Mutating a minibinder against a tetratricopeptide repeat protein

The target is a tetratricopeptide repeat family protein from a hydrothermal vent metagenome, and the sequence used here may be one domain of it. Its binding site is a mostly helical surface of mixed hydrophobic and polar side chains. All structures and binding outcomes below come from computation, not measurement.

Target sequence: MMRAADGGHSAAQNNIGLSYLHGLGTEKDDKKAFEWFDKSANQGFSYAQSELGMLYYDGKGIDKDIKLAKNWWLTAAMQEDEYAQFNLASLMLEQDDIKQAYYWFNRAMQNKHPDAEAALKLLKENYVE

Starting binder, 86 residues: MSKKEKLIKIAKEMIKRFGNERFIKRMEKIIKKLENGELSLEEFVKEVLKALIAFLKWSTYSEQDVSAEDVVEMFSKLIKVLEEEE

Predicted starting complex, target first:
């Protein structure tokens, strides 16, 4: 795993990030998780870009930065990553951009995000389409 | 009970049912704002909506015994109270 990650394999780098994030076979270390996700995300791996967005959103292993979270989620969402699409939609709703929230929740639903349909139902009950 | 009291009761039921630390902390803030007059009833329901969608986002990282359908059901109860005639 470590040798493949040192060779630039983005999926392996993402898996190392997940191991540090959750303490799987290592001590939990949010900063190391960030560093490995950052390497993987910069190679274009959408799962790592989605994870990196979450770390910036929470300020986990790195200082909180909502703008960077949004940008990383948008980058992953453009690659049709349904979890990034859901997270981006949730952020748009937090910022009261209801049209963009609907758009990205619909994209997430088309990509089979397990909670996207529920999110759209919640929006329909509270906002006029 | 008043609409305000009914909405707070349902929100407290969500807290008990969903059990997530992040959700609880956020919902307690929202309830306090309503109690202090900082939110209208409609604004309160919008803030609960945002909290519920945030809860769905976090559920993918933890084992929760709560389905997305449960979330929709509980929110529908809030909407029904908001729409009641005075």
């Amino acid at each position: 795993m470590m040798r493949a990650a040192d060779g630039g394999h983005s999926a392996a780098q993402n898996n190392i990030g997940l191991s540090y994030l959750h303490g799987l076979g290592t001590e939990k270390d949010d900063k190391k998780a960030f560093e490995w996700f950052d390497k993987s995300a910069n190679q274009g791996f959408s799962y790592a870009q989605s994870e990196l967005g979450m770390l910036y959103y929470d300020g986990k292993g790195i200082d909180k930065d909502i703008k960077l979270a949004k940008n990383w989620w948008l980058t992953a969402a453009m690659q049709e990553d349904e979890y990034a699409q859901f997270n981006l939609a949730s952020l748009m709703l937090e910022q009261d951009d209801i049209k963009q929230a609907y758009y990205w929740f619909n994209r997430a639903m088309q990509n089979k995000h397990p909670d996207a349909e529920a999110a759209l139902k919640l929006l329909k009950e509270n906002y006029v389409e | 009970m008043s609409k305000k009291e009914k909405l707070i009761k349902i929100a407290k039921e969500m807290i008990k049912r969903f059990g997530n630390e992040r959700f609880i902390k956020r919902m307690e803030k929202i309830i306090k704002k309503l109690e202090n007059g900082e939110l209208s009833l409609e604004e309160f329901v919008k803030e609960v909506l945002k909290a519920l969608i945030a809860f769905l986002k976090w559920s993918t990282y933890s084992e929760q015994d709560v389905s997305a359908e449960d979330v929709v059901e509980m929110f529908s109860k809030l909407i029904k109270v908001l729409e009641e005639e005075e």

The binder lays helices 3 and 4 against a stretch of the target that includes Met54, Phe86, Leu93 and Leu122. From helix 2, Arg22 and Arg26 form salt bridges with target Asp58 and Glu94. Each design is compared with the parent sequence, meaning the best one so far. Mutations are always in the binder.

Design 1. Leu56→Phe, in helix 3, makes computed binding go down. Leucine rests against target Phe86 and Asp115, and phenylalanine keeps both while reaching Ala118. However, binder Phe75, Ser76 and Ile79 all lose contact with target Glu125. The larger ring may be accommodated at the expense of the fit along helix 4.

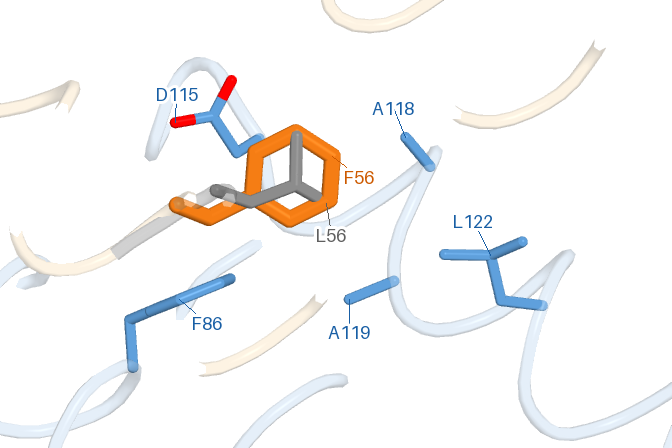
Leu56→Phe near target Phe86, Asp115 and Ala118, with the old side chain in gray, the new one in orange and target residues in blue. Throughout, dashed lines are the polar contacts of just the one model drawn; the discussion ignores those that don't recur across predictions.

Design 2. With Trp58→Ile, also in helix 3, the modelled interface deteriorates. Tryptophan covers target Met54, Tyr57 and Asp58, whereas isoleucine leaves them and meets target Tyr83. Binder Lys57 finds new polar partners, but helix 4 loses some packing. A small branched side chain probably cannot replace the broad aromatic face.

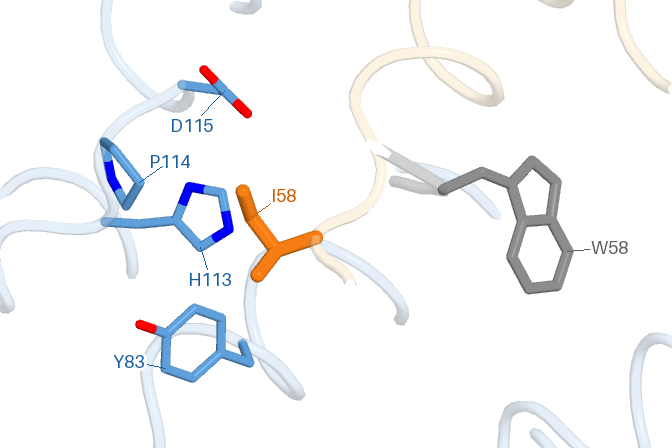
Trp58→Ile near target Tyr83, His113, Pro114 and Asp115, with the old binder superimposed on the new pose.

Design 3. Ser76→Tyr, in helix 4, brings a large predicted loss. Serine donates a hydrogen bond to target Glu125, and with tyrosine the binder can no longer be placed reliably. Both side chains carry a hydroxyl, so the likely difficulty is the bulky ring, which holds that group much farther from the backbone.

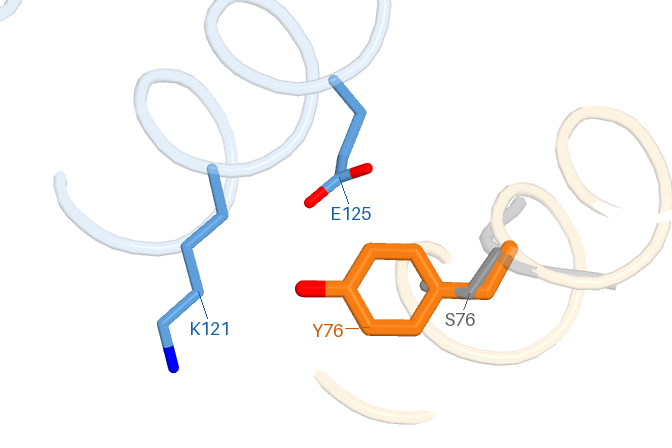
Ser76→Tyr beside target Lys121 and Glu125.

Design 4. Ala68→Ser, in helix 4, makes computed binding go up. Alanine only grazes target Asp115 and Ala118, and serine does the same while also brushing Pro114. A small hydroxyl may suit the neighborhood of an aspartate, although these faint contacts do not establish the cause. Ser68 enters the parent sequence.

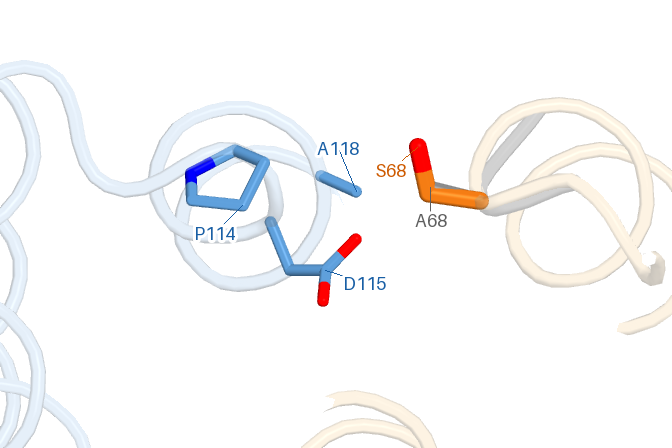
Ala68→Ser beside target Pro114, Asp115 and Ala118.

Design 5. Leu56→Phe, now on the Ser68 background, gives a predicted loss. The ring again adds target Ala118 to the leucine's partners, Phe86 and Asp115. Helix 4 again gives up contacts, with binder Val71, Val72 and Phe75 parting from target Leu122, Lys121 and Glu125, respectively. The repetition suggests that extra contact at one position can cost packing along a neighboring helix.

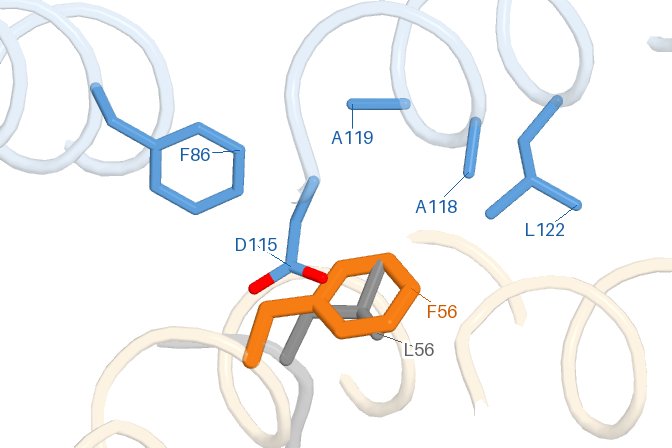
Leu56→Phe among target Phe86, Asp115, Ala118, Ala119 and Leu122.

Design 6. Computed binding goes down when Leu56→Ile is combined with Val72→Thr in helix 4. Isoleucine retains target Phe86 and Asp115, while threonine keeps Ala118 and Leu122 but loses the valine's contact with Lys121. Binder Val71 also leaves target Leu122, and a new hydrogen bond from binder Ser68 to target Asp115 does not compensate. Either the altered branching at 56 or the added polarity at 72 could be responsible.

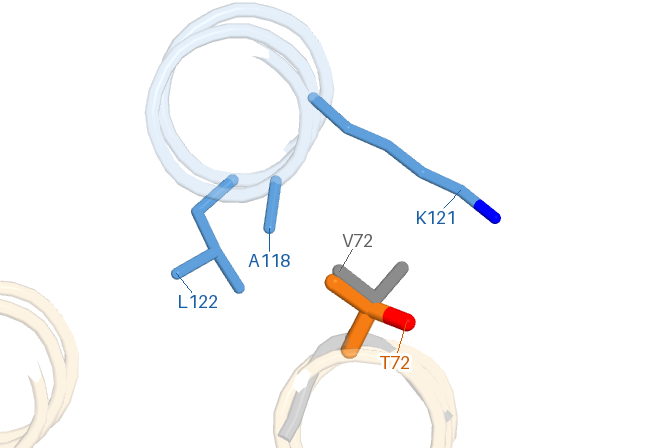
Val72→Thr against target Ala118, Lys121 and Leu122.

Design 7. The modelled interface deteriorates sharply with Tyr61→Glu in helix 3 and Val71→Leu in helix 4. Tyrosine lies against target Met54 and hydrogen bonds to Ser50 and Asn87. Glutamate gives up these interactions and puts a negative charge near target Asp58. Leu71, meanwhile, makes only glancing contact with target Leu122, where valine sat snugly. Charge repulsion and lost packing are both plausible causes, and the pair does not separate them.

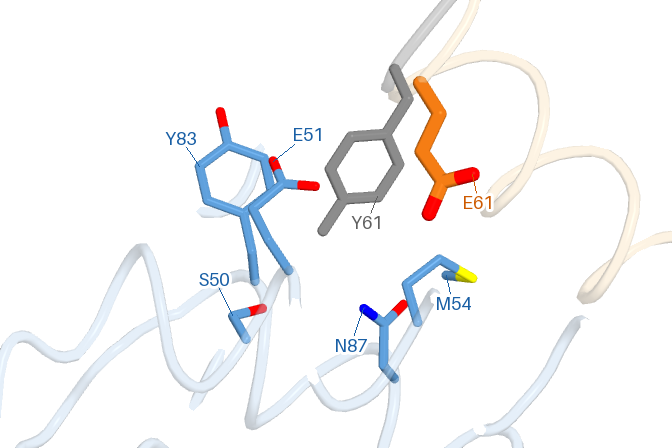
Tyr61→Glu near target Ser50, Glu51, Met54, Tyr83 and Asn87.

Design 8. A large predicted loss follows Leu56→Glu and Ser59→Pro, both in helix 3. Glutamate scarcely reaches target Phe86 and Asp115, and proline loses the serine's light contact with Asp115. The binder shifts, and its Lys57 leaves target Met54 and Asn87. A carboxylate is a poor match for an aromatic ring and another acid, while proline removes a backbone hydrogen bond donor from the helix. Either could unsettle the pose.

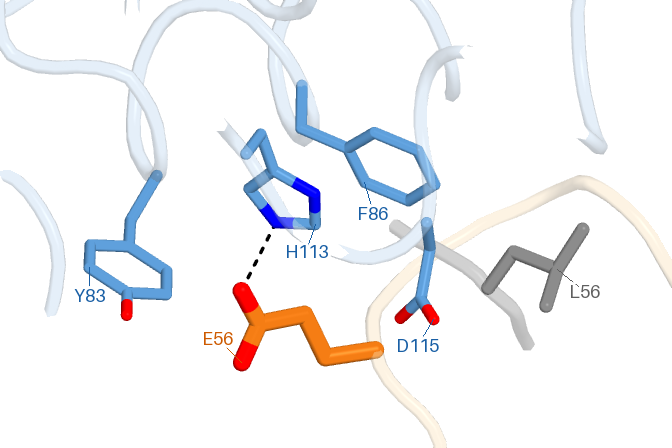
Leu56→Glu near target Tyr83, Phe86, His113 and Asp115, with the old binder superimposed on the new pose.

Design 9. With Ile53→Val and Lys57→Val, a turn apart in helix 3, the modelled interface improves. Val53 keeps target Ser90, Leu93 and Phe105 but no longer reaches Leu122. Val57 keeps target Met54 and Phe86 and drops Asn87. Shorter side chains may let the helix seat better, and removing a charge from a hydrophobic patch could help, but neither mutation can be credited alone. Both join the parent sequence.

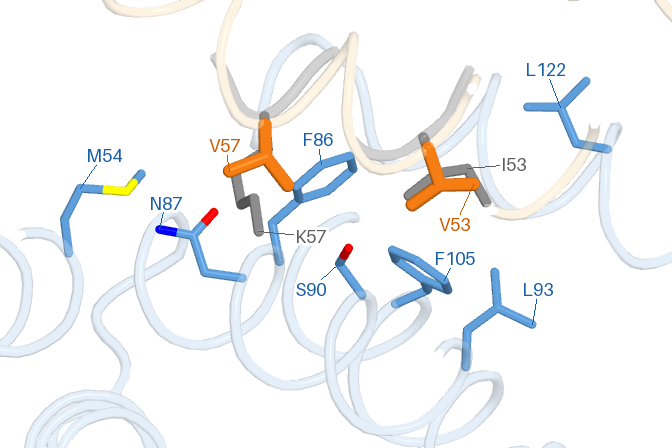
Ile53→Val and Lys57→Val facing target Met54, Phe86, Asn87, Ser90, Leu93, Phe105 and Leu122.

Design 10. Phe55→Leu in helix 3 and Glu83→Lys in helix 4 together yield a predicted gain. Position 55 has no lasting contact with the target before or after. Lys83 just reaches target Glu125, which the glutamate did not, while binder Val72 loses target Leu122. Reversing the charge near an acid may be favorable, though Leu55 could instead act through the binder's own packing. Both mutations are carried forward.

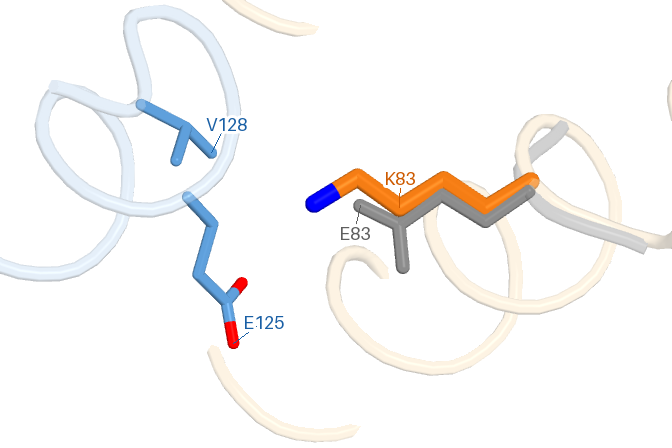
Glu83→Lys near target Glu125 and Val128.

Design 11. Lys46→Arg and Trp58→Phe, both in helix 3, leave computed binding about level. Arginine keeps the lysine's contact with target Tyr127 but lacks its salt bridge to Asp96. Phenylalanine still covers target Met54, exchanging Asp58 for Tyr57. Set beside the isoleucine result, this suggests that an aromatic ring is what position 58 needs, although the mutations could offset each other. The parent sequence stands.

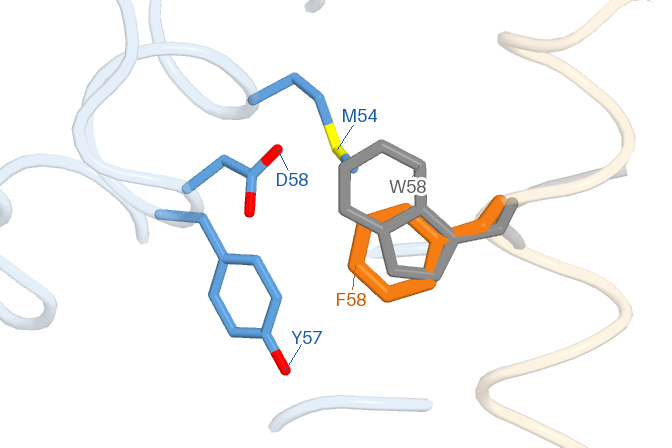
Trp58→Phe beside target Met54, Tyr57 and Asp58.

Design 12. Val57→Asn makes computed binding go down. Asparagine keeps target Phe86 and gains a hydrogen bond to Asn87, but it loses Met54, and binder Leu56 comes away from target Phe86. Hydrophobic packing appears to be worth more here than the new polar interaction, which is consistent with the earlier gain when valine replaced lysine as part of a pair.

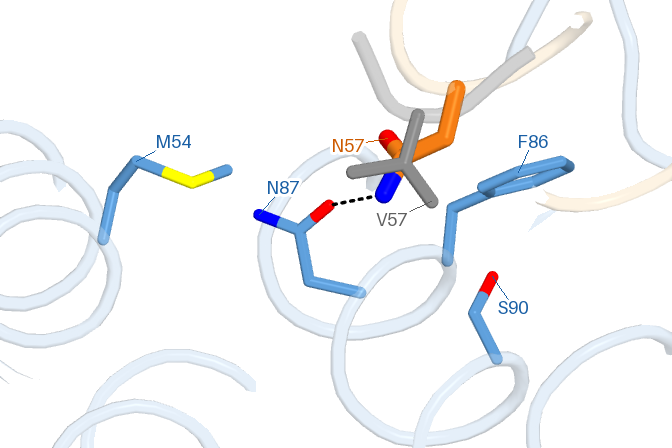
Val57→Asn among target Met54, Phe86, Asn87 and Ser90.

Design 13. After Val45→Ala, in helix 3, the modelled interface is essentially unchanged. Either side chain only skims target Asn126, and binder Ile79 loses its contact with target Glu125 at no evident cost. Position 45 seems too peripheral for this reduction in size to matter, and the parent sequence keeps valine.

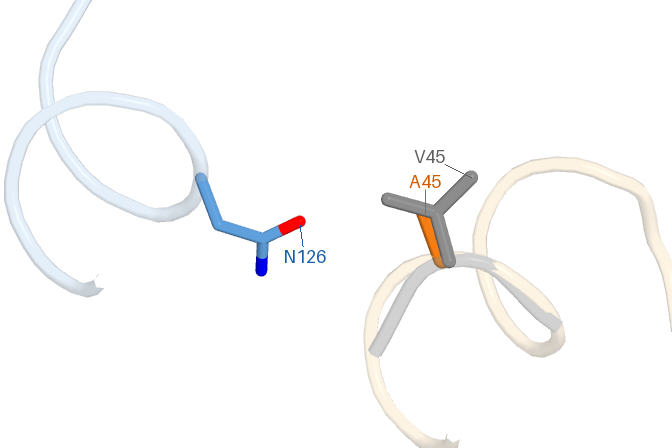
Val45→Ala beside target Asn126.

Design 14. Arg26→Glu, in helix 2, produces neither a clear predicted gain nor a loss. The salt bridge to target Glu94 disappears, and glutamate finds no stable partner. Binder Trp58 also slips from target Met54 and Asp58. Exposed salt bridges often contribute little because water competes for both charges, but the contacts do not explain why the lost packing is tolerated. Arg26 stays.

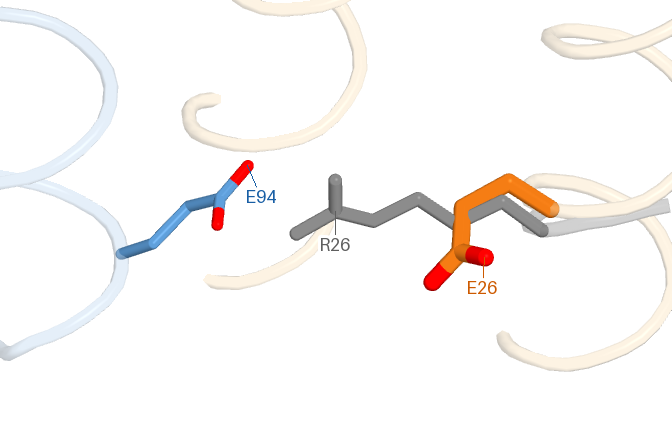
Arg26→Glu near target Glu94.

Design 15. Computed binding holds roughly steady with Leu56→Met. Methionine preserves the contacts with target Phe86 and Asp115 and extends to Ala119. Its flexible, unbranched chain can probably adapt to a space that a rigid ring fits poorly. Without a clear advantage, it does not replace leucine in the parent sequence.

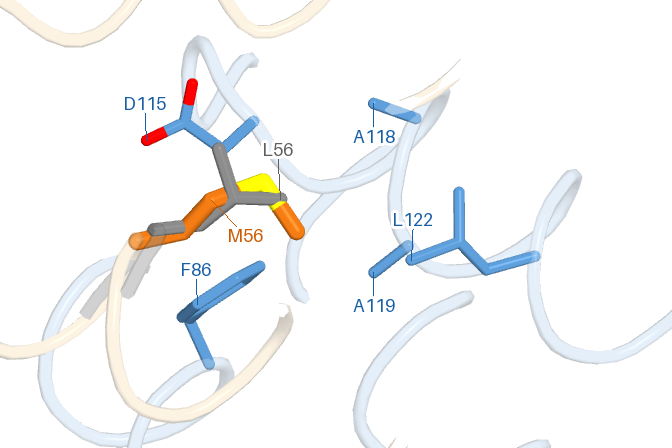
Leu56→Met among target Phe86, Asp115, Ala118, Ala119 and Leu122.

Design 16. Arg22→Ile in helix 2 and Leu56→Tyr in helix 3 make computed binding go down steeply. In the parent sequence, arginine pairs with target Asp58 and leucine meets target Phe86 and Asp115; the double mutant yields no dependable bound arrangement. Isoleucine cannot form the salt bridge, and tyrosine resembles the phenylalanine that fared poorly, but their separate contributions are unknown.

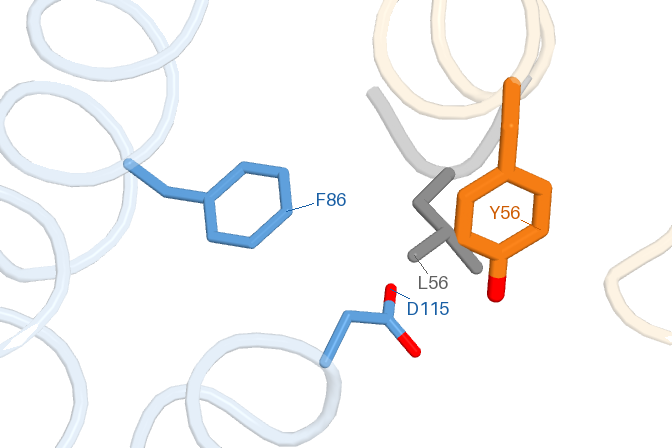
Leu56→Tyr beside target Phe86 and Asp115.

The best sequence overall is design 10, which carries Ile53→Val, Phe55→Leu, Lys57→Val, Ala68→Ser and Glu83→Lys. Its predicted binding is far better than that of the starting binder, and its interface is modelled with confidence.

Final sequence: MSKKEKLIKIAKEMIKRFGNERFIKRMEKIIKKLENGELSLEEFVKEVLKALVALLVWSTYSEQDVSSEDVVEMFSKLIKVLKEEE

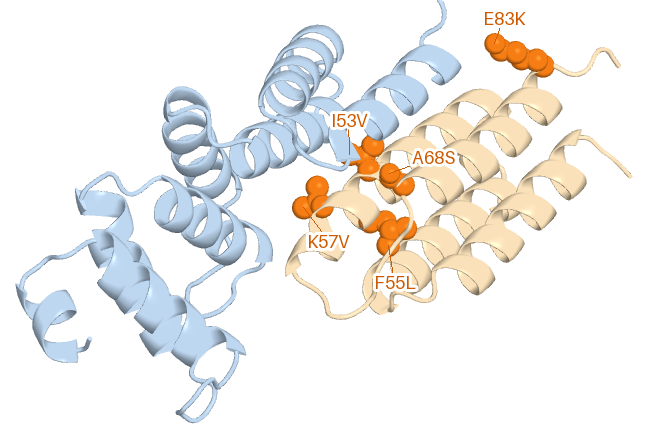
The whole final complex, with the target in pale blue, the binder in pale orange and the side chains that differ from the start as orange spheres.

Against this target, the predictions favor compact hydrophobic side chains along binder helix 3. Val53 faces target Leu93 and Phe105, Val57 lies against target Met54 and Phe86, and leucine or methionine suits position 56. Aromatic residues appear to belong at binder positions 58 and 61, near target Met54, where Tyr61 also hydrogen bonds to target Asn87. Binder Leu49, Val71, Val72 and Phe75 cover the region around target Leu122.

At the polar margins, the predictions favor serine at binder positions 68 and 76, near target Asp115 and Glu125, and possibly lysine at 83. Binder Arg22, Lys46 and Lys50 pair with target acids, although their individual worth is untested, and the salt bridge from Arg26 appears dispensable. The changes to avoid are aromatic rings at binder positions 56 and 76, isoleucine at 58 and asparagine at 57. Glutamate at 56 or 61 and proline at 59 are also suspect, though each appears only alongside another mutation.